Mutating an antibody Fv against a GIY-YIG domain-containing protein

Target sequence: MTDHVVYVLECADGSLYTGYTTDLDRRVAEHNAGSGAKYTRARTPVEVVYREHYDSRSTAMSREYEIKQHSRAEKERLVGLE

Starting Fv, with heavy and light chains each numbered sequentially: VH: EVQLVESGGGLVQPGGSLRLSCAASEFTFDYLQMSWVRQAPGKGLEWVSVIGILGTTYYADSVKGRFTISRDNSKNTLYLQMNSLRAEDTGVYYCARTLLRKFPYWGQGTLVTVSS VL: DIQMTQSPSSLSASVGDRVTITCQASQDISNFVNWYQQKPGKAPKLLIFDASRLRTGVPSRFSASGSGTDFTFTISSLQPEDIATYYCHQSLMYVYTFGQGTRLEIK

Structure prediction before any mutation:
Amino acid sequence: MTDHVVYVLECADGSLYTGYTTDLDRRVAEHNAGSGAKYTRARTPVEVVYREHYDSRSTAMSREYEIKQHSRAEKERLVGLE
Amino acid sequence: EVQLVESGGGLVQPGGSLRLSCAASEFTFDYLQMSWVRQAPGKGLEWVSVIGILGTTYYADSVKGRFTISRDNSKNTLYLQMNSLRAEDTGVYYCARTLLRKFPYWGQGTLVTVSS
Amino acid sequence: DIQMTQSPSSLSASVGDRVTITCQASQDISNFVNWYQQKPGKAPKLLIFDASRLRTGVPSRFSASGSGTDFTFTISSLQPEDIATYYCHQSLMYVYTFGQGTRLEIK
């Protein structure tokens, strides 16, 4: 079964980035090497602060969009900061 | 309620070794960043080490090469292996959840005494 | 390493007084400062994060401000239960450092 991962990164400037991947280790290495997203290129190093796993790409992508709509405060609660 | 419980503290001679444990309850441990923070008697707080969700580790210079942070997600347990212990390592050792580079949740601490 | 210099080392004040503690970073750390309260025999407790944001459940008499290198922590009206040692903590770098602490006592 393919593992579909929705993740949140904390960037060097403290901002939060939401992404989707099938290989979290590889994707984080890409972000930190400057070959990830445009947003994270200028904000390395990044660190994973949250992840969710799904059996389905469509479910994972839907969840990624949902988390991207979260405010900073909502993302903070999601990762466990109250 | 969130529970972090440290254990493994005790009296050890200089040059000795000790392994601390921190048991986490009520949470899925493998989604957590975790730190060790220590406090010498009557002194301030000193951060020791952190382990990230993907296993990346960082250490304070004072413990690099002597201490190893690790985790066993199947047991919901954080470890600190302390080798080549010195008198200045004496203190209370806390485990703490690291969330967005801050420490909102702490255990009660375990005392390590390094003395002849 | 980023050093955090905290002032004063100790402080006595009366109930109802305004209390101010300062922390100075050895380099610009933007708003990456957090404040902790530690009561005797207890683990520290996060009160304020990211220079000025009050953690849920912390009384409104606690506040903090600052950016760059100079940061302040304030108790607007000191209460008996505020007896503790207070620490600042820089979180810009993963090699975290704390100020040396300020021990607060009631006169």
């Amino acid at each position: 079964m393919t593992d579909h991962v929705v993740y949140v990164l904390e960037c060097a400037d403290g901002s939060l980035y939401t992404g989707y991947t099938t290989d979290l280790d590889r994707r984080v290495a890409e972000h930190n090497a400057g070959s990830g997203a445009k947003y994270t290129r200028a904000r390395t190093p990044v660190e994973v602060v949250y992840r969710e796993h799904y059996d389905s790409r469509s479910t994972a992508m839907s969840r990624e969009y949902e988390i991207k709509q979260h405010s900073r405060a909502e993302k903070e609660r999601l990762v466990g900061l109250e | 309620e969130v529970q972090l419980v440290e254990s493994g503290g005790g009296l050890v001679q200089p040059g000795g070794s000790l392994r601390l444990s921190c048991a986490a309850s009520e949470f899925t441990f493998d989604y957590l960043q975790m730190s060790w923070v220590r406090q010498a008697p009557g002194k301030g707080l000193e951060w020791v080490s952190v382990i990230g969700i993907l296993g990346t580790t960082y250490y304070a210079d004072s413990v690099k090469g002597r201490f190893t942070i690790s985790r066993d997600n199947s047991k919901n347990t954080l470890y600190l292996q302390m080798n080549s212990l010195r008198a200045e390592d004496t203190g209370v050792y806390y485990c703490a959840r690291t969330l967005l580079r801050k420490f909102p949740y702490w255990g009660q601490g375990t005392l390590v005494t390094v003395s002849s | 390493d980023i050093q955090m210099t905290q002032s004063p080392s100790s402080l006595s004040a009366s109930v109802g007084d305004r209390v101010t503690i300062t922390c100075q970073a050895s380099q610009d750390i933007s708003n990456f400062v957090n404040w902790y309260q530690q009561k005797p025999g207890k683990a520290p407790k996060l009160l304020i994060f990211d220079a000025s944001r009050l953690r849920t459940g912390v009384p409104s008499r606690f506040s903090a401000s600052g950016s760059g290198t100079d940061f302040t922590f304030t108790i607007s009206s000191l209460q008996p239960e505020d007896i503790a040692t207070y620490y600042c903590h820089q979180s810009l770098m993963y090699v975290y450092t704390f100020g040396q602490g300020t021990r607060l006592e009631i006169k």

Every structure and binding change here is a computer prediction, and none comes from an experiment.

1. What happens when heavy R101V puts a small hydrophobic side chain in CDR-H3? Predicted affinity falls sharply. The arginine lies against target E10, forms a salt bridge with it, and hydrogen-bonds to the backbone of target C11 and A12. With valine, the model cannot place the antibody reliably, so there are no new contacts to read. The likely cause is that valine has neither the positive charge nor the side-chain hydrogen-bond donors that this patch accepts. The starting Fv remains the working design.

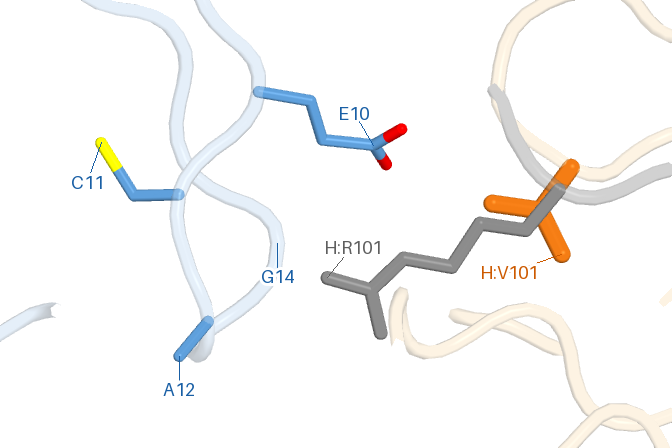
Heavy R101V near target E10, C11, A12 and G14, with the old side chain in gray, the new one in orange and target residues in blue. Each close-up shows one of several predicted models, with close polar atoms joined by dashes; a bond that most other predictions lack is treated as absent in the text.

2. How does an aromatic ring fare in CDR-H2, with heavy L54F? This candidate is predicted to bind much more weakly and is set aside. Leucine nestles against target L24 and V28 on a helix and V48 on a strand, whereas phenylalanine keeps only V28. Heavy I53 also loses target V49, and light F32 loses target D13 and G14, while light F49 and R55 find contacts at the target's C-terminus. Such scattered changes suggest that the ring fits poorly and shifts the whole antibody.

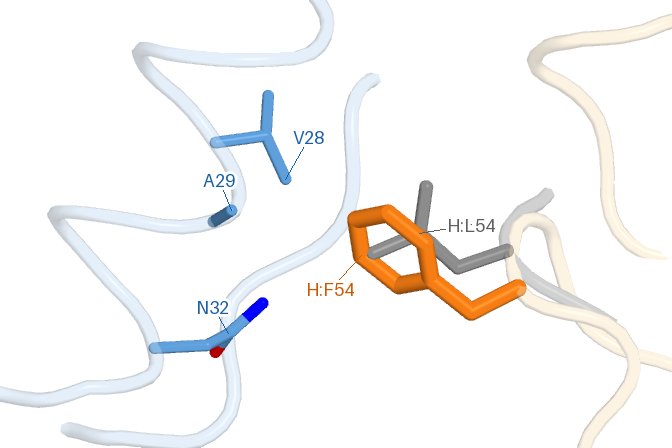
Heavy L54F near target V28, A29 and N32, with the old binder laid onto the new pose.

3. Does it matter where a CDR-H3 side chain branches, as in heavy L100I? The mutation brings a large predicted loss, so leucine stays. Leucine touches target E10, V49 and V79, bridging strands and a helix. Isoleucine misses V49, and neighboring heavy R101 loses its hydrogen bond to the backbone of target A12. A new bond from light Y94 to target E47 does not compensate. Branching next to the backbone probably puts the same bulk in a less useful place.

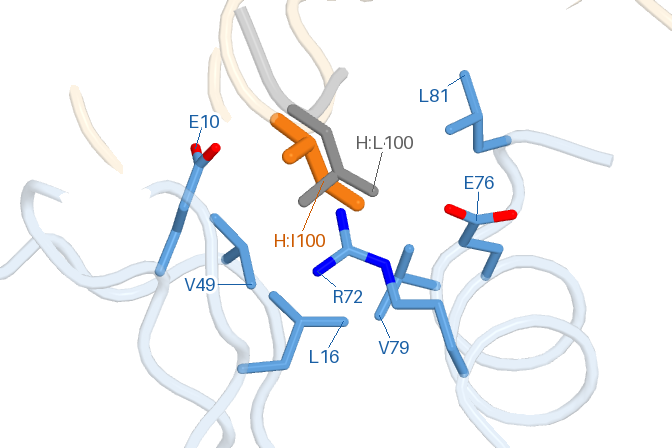
Heavy L100I with target E10, L16, V49, R72, E76, V79 and L81.

4. What does removing a hydroxyl from CDR-H1, through heavy Y31F, do? Predicted affinity is essentially unchanged, and the working design keeps its tyrosine. Both rings rest against target R51, and phenylalanine also reaches target H53. The hydroxyl therefore seems to contribute little, and the added contact brings no clear benefit.

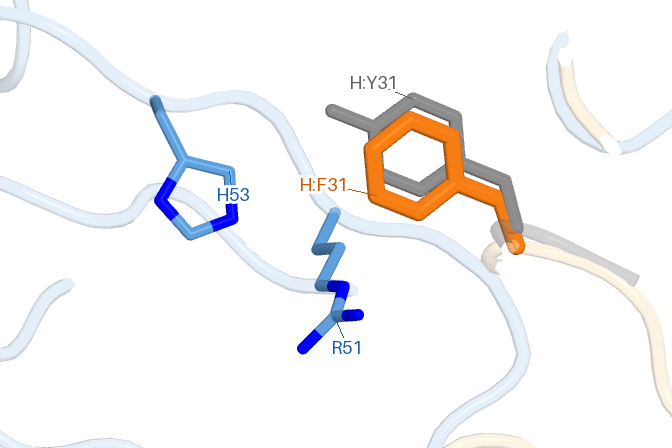
Heavy Y31F beside target R51 and H53.

5. What follows from heavy K102V, which shortens a CDR-H3 side chain and removes its charge? The candidate scores below the working design and is dropped. Lysine lies against target L81 in the C-terminal loop, but valine only grazes it. The long hydrocarbon stem of lysine can act as a hydrophobic surface, so lost reach may explain why a more hydrophobic residue does less well here.

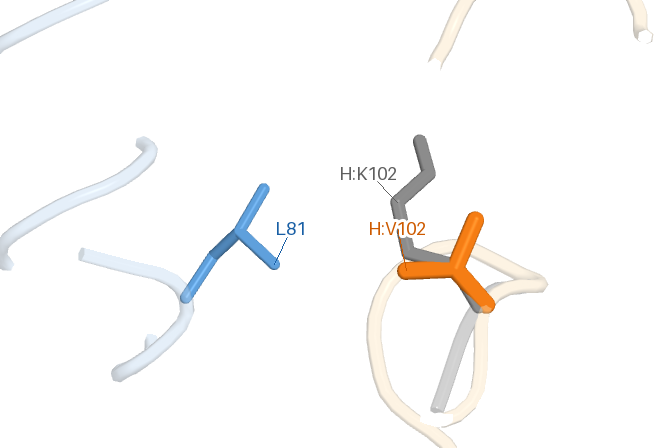
Heavy K102V beside target L81.

6. How does the larger side chain of heavy Q33Y suit CDR-H1? It is predicted to be damaging, so glutamine is retained. Glutamine makes only glancing contact with target E47, while tyrosine lies against E47 and hydrogen-bonds to the backbone of target V48. Meanwhile, heavy L54 loses target L24. The new contacts may come at the cost of the hydrophobic fit of CDR-H2.

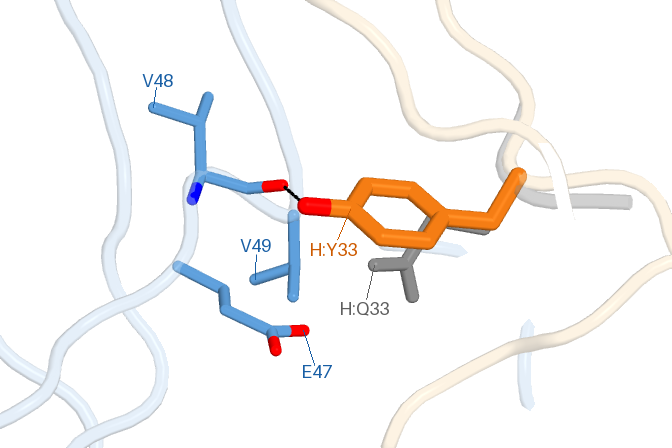
Heavy Q33Y with target E47, V48 and V49.

7. What about a smaller hydrophobic residue in CDR-H3, with heavy L100V? Predicted affinity drops steeply, and the mutation is discarded. Valine keeps target E10 but gives up leucine's contacts with target V49 and V79, and heavy P104 loses target L81. Like isoleucine, valine branches next to the backbone, and it is also shorter. It appears unable to reach the hydrophobic part of this site.

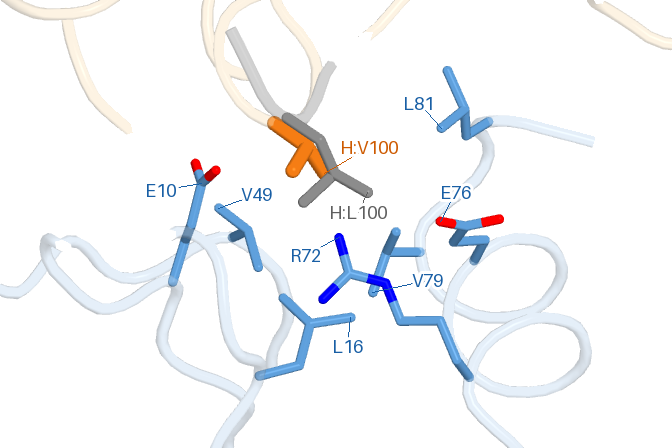
Heavy L100V with target E10, L16, V49, R72, E76, V79 and L81.

8. What is the effect of adding a hydroxyl to CDR-L1 with light F32Y? The candidate is predicted to bind more weakly and is not kept. Phenylalanine rests on the target loop at D13 and G14. Tyrosine keeps G14 but trades the packing against D13 for a hydrogen bond to its backbone. Elsewhere, heavy L100 gains target E76, light T56 forms a backbone hydrogen bond with target E82, and heavy K102 replaces light R53 as the positive charge close to target R72. These mixed changes do not clearly explain the loss.

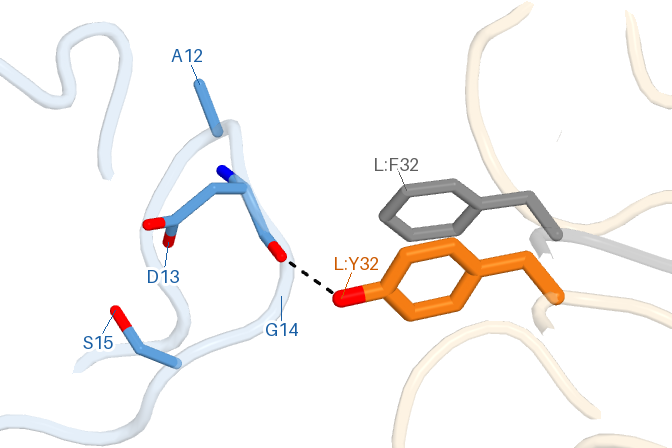
Light F32Y with target A12, D13, G14 and S15.

9. How does a polar amide of similar shape compare with leucine, in heavy L100N? It scores far below the working design, which stays unchanged. Leucine's contacts with target E10, V49 and V79 give way to a complex too uncertain to interpret. Asparagine branches at the same point as leucine, but a polar group is probably costly to bury against the target's valines.

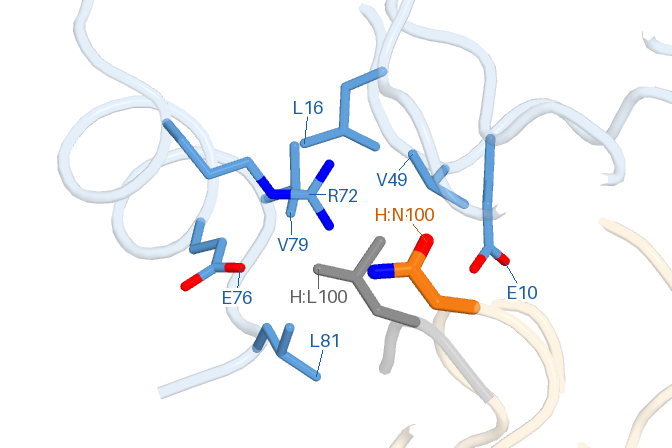
Heavy L100N with target E10, L16, V49, R72, E76, V79 and L81.

10. What does the small polar side chain of heavy L54S do in CDR-H2? Predicted affinity falls, though less than with phenylalanine, and leucine is kept. Serine makes no consistent contact with the target, leaving L24, V28 and V48 without this partner. Light F49 gains target E82, which does not make up the difference. Leaving this hydrophobic patch uncovered seems to cost less than fitting a ring against it.

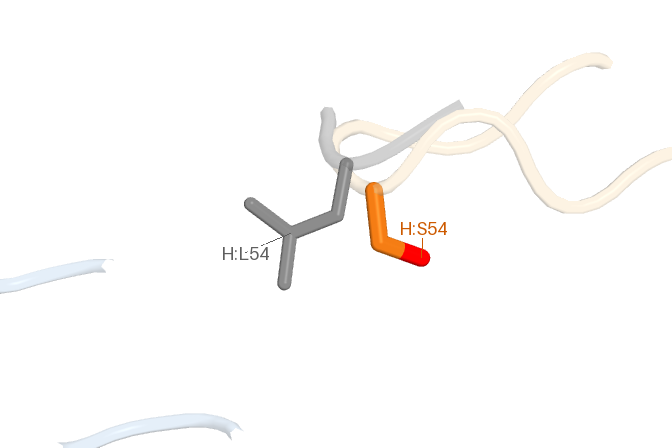
Heavy L54S, with the old binder laid onto the new pose and no target residue close enough to draw.

11. And what of the largest side chain at that position, heavy L54W? It is predicted to be severely damaging and is rejected. Where leucine meets target L24, V28 and V48, tryptophan yields no dependable arrangement of the complex. Taken with phenylalanine and serine, this suggests a site that rewards a medium-sized aliphatic group and has little room for an aromatic one.

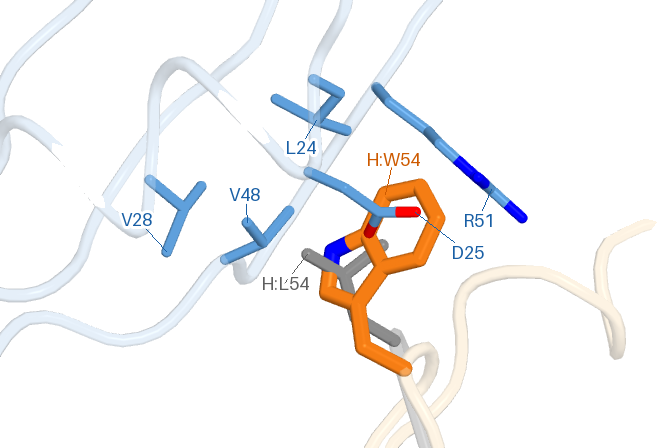
Heavy L54W laid onto the earlier design's pose, with target L24, D25, V28, V48 and R51.

12. How does heavy L100F, an aromatic mutation in CDR-H3, compare? The result is a predicted loss, milder than for the other replacements at this position, and leucine again stays. Phenylalanine retains target E10, V49 and V79 and adds L16, E76 and L81. Heavy R101 gains packing against target A12, but heavy L99 loses target G80. Keeping V49 may be why phenylalanine does better than isoleucine or valine. The contacts do not show why it trails leucine, although its bulk may displace the loop.

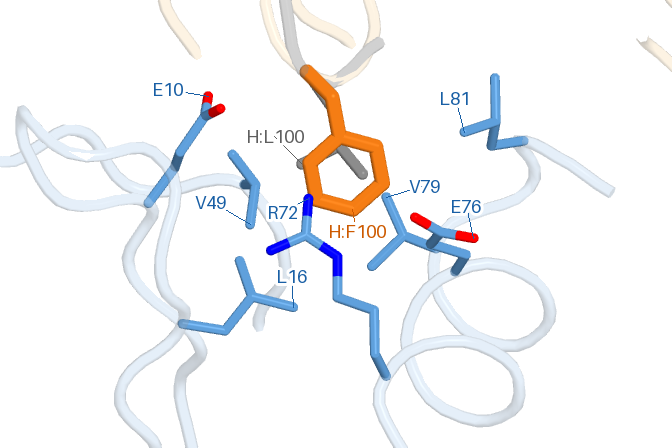
Heavy L100F with target E10, L16, V49, R72, E76, V79 and L81.

13. Does the kind of positive side chain at the base of CDR-H3 matter, as in heavy R97K? The mutation is predicted to be tolerated, with no real change, so the working design keeps arginine. Arginine just brushes target V79, and lysine has no persistent target contact. Heavy K102 also loses target L81 without an evident penalty. That contact alone may therefore not account for the earlier K102V result.

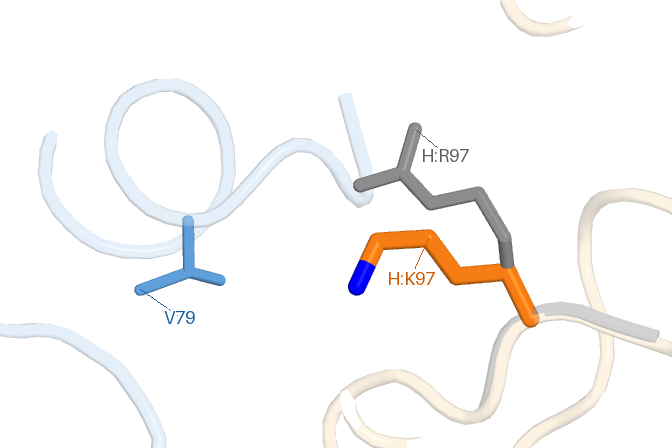
Heavy R97K near target V79.

14. What comes of replacing the CDR-H3 proline through heavy P104L? This candidate is predicted to bind more tightly and becomes the working design. Both proline and leucine contact target L81, and the only other change is that heavy L100 loses target V79. The contacts do not explain the gain. Leucine may fit L81 more closely, or removing proline's backbone constraint may let the loop settle differently.

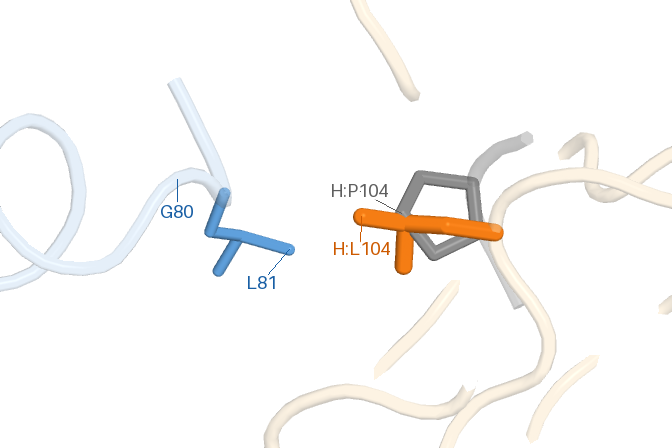
Heavy P104L beside target G80 and L81.

15. With heavy L104 in place, how does a small amide in CDR-H1, heavy Y31N, perform? Predicted affinity rises, and the mutation joins P104L in the working design. Tyrosine simply rests against target R51. Asparagine contacts both Y50 and R51 and hydrogen-bonds to the backbone of R51. Heavy I53 also picks up target R51, and heavy R97 bonds to the backbone of target V79. Since phenylalanine made no difference earlier, the advantage plausibly comes from a short polar group that can reach the backbone of this target strand.

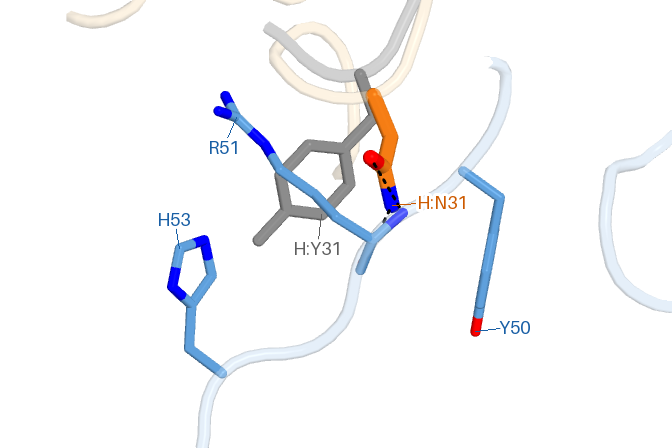
Heavy Y31N with target Y50, R51 and H53.

16. What does exchanging one small polar residue for another in CDR-L2, light T56N, change? The candidate scores about level with the working design and is not carried forward. Threonine and asparagine each hydrogen-bond to target E82, which probably explains the similar result. Heavy N31 loses its packing against target R51, and light R53 approaches the like-charged target R72, with little overall effect.

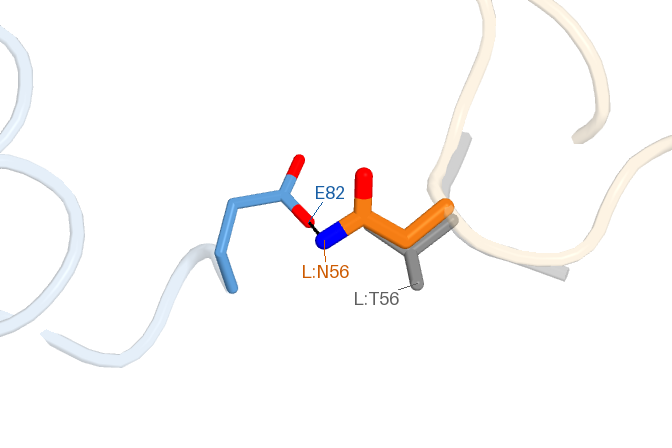
Light T56N beside target E82.

The best design overall carries heavy P104L and heavy Y31N. It is predicted to bind much more tightly than the starting Fv, and its interface is modelled with confidence.

Final sequence: VH: EVQLVESGGGLVQPGGSLRLSCAASEFTFDNLQMSWVRQAPGKGLEWVSVIGILGTTYYADSVKGRFTISRDNSKNTLYLQMNSLRAEDTGVYYCARTLLRKFLYWGQGTLVTVSS VL: DIQMTQSPSSLSASVGDRVTITCQASQDISNFVNWYQQKPGKAPKLLIFDASRLRTGVPSRFSASGSGTDFTFTISSLQPEDIATYYCHQSLMYVYTFGQGTRLEIK

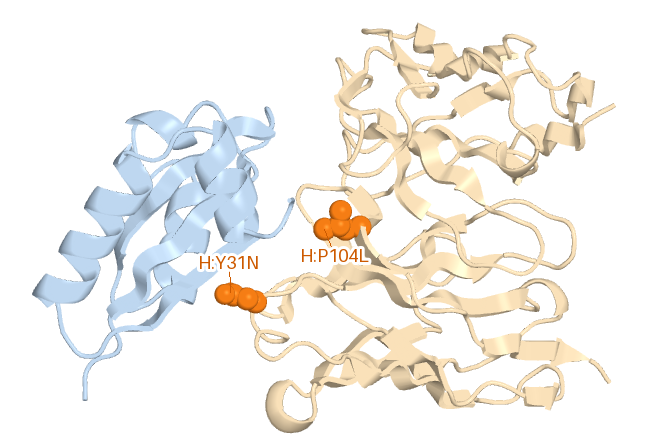
The whole final complex, with the target in pale blue, the binder in pale orange and the side chains that differ from the start as orange spheres.

The predictions favor a binder that pairs well-fitted leucines with a few precise polar contacts. Heavy 101 favors arginine, for target E10 and the backbone of C11 and A12. Heavy 100 favors leucine against target E10, V49 and L81, and heavy 54 favors leucine against target L24, V28 and V48. Leucine at heavy 104 joins heavy L99 and light F49 around target L81. At heavy 31, asparagine is preferred, reaching the backbone of target R51.

Around this core, the favored design keeps light F32 on target D13 and G14 and a salt bridge from light R53 to target E76. Heavy 97 accepts arginine or lysine, and light 56 accepts threonine or asparagine. The predictions argue against valine at heavy 101 or 102, tyrosine at heavy 33 or light 32, and aromatic or small polar residues at heavy 54 and 100. Early branching at heavy 100 is also strongly disfavored. At this target, fit appears to matter more than simply adding contacts.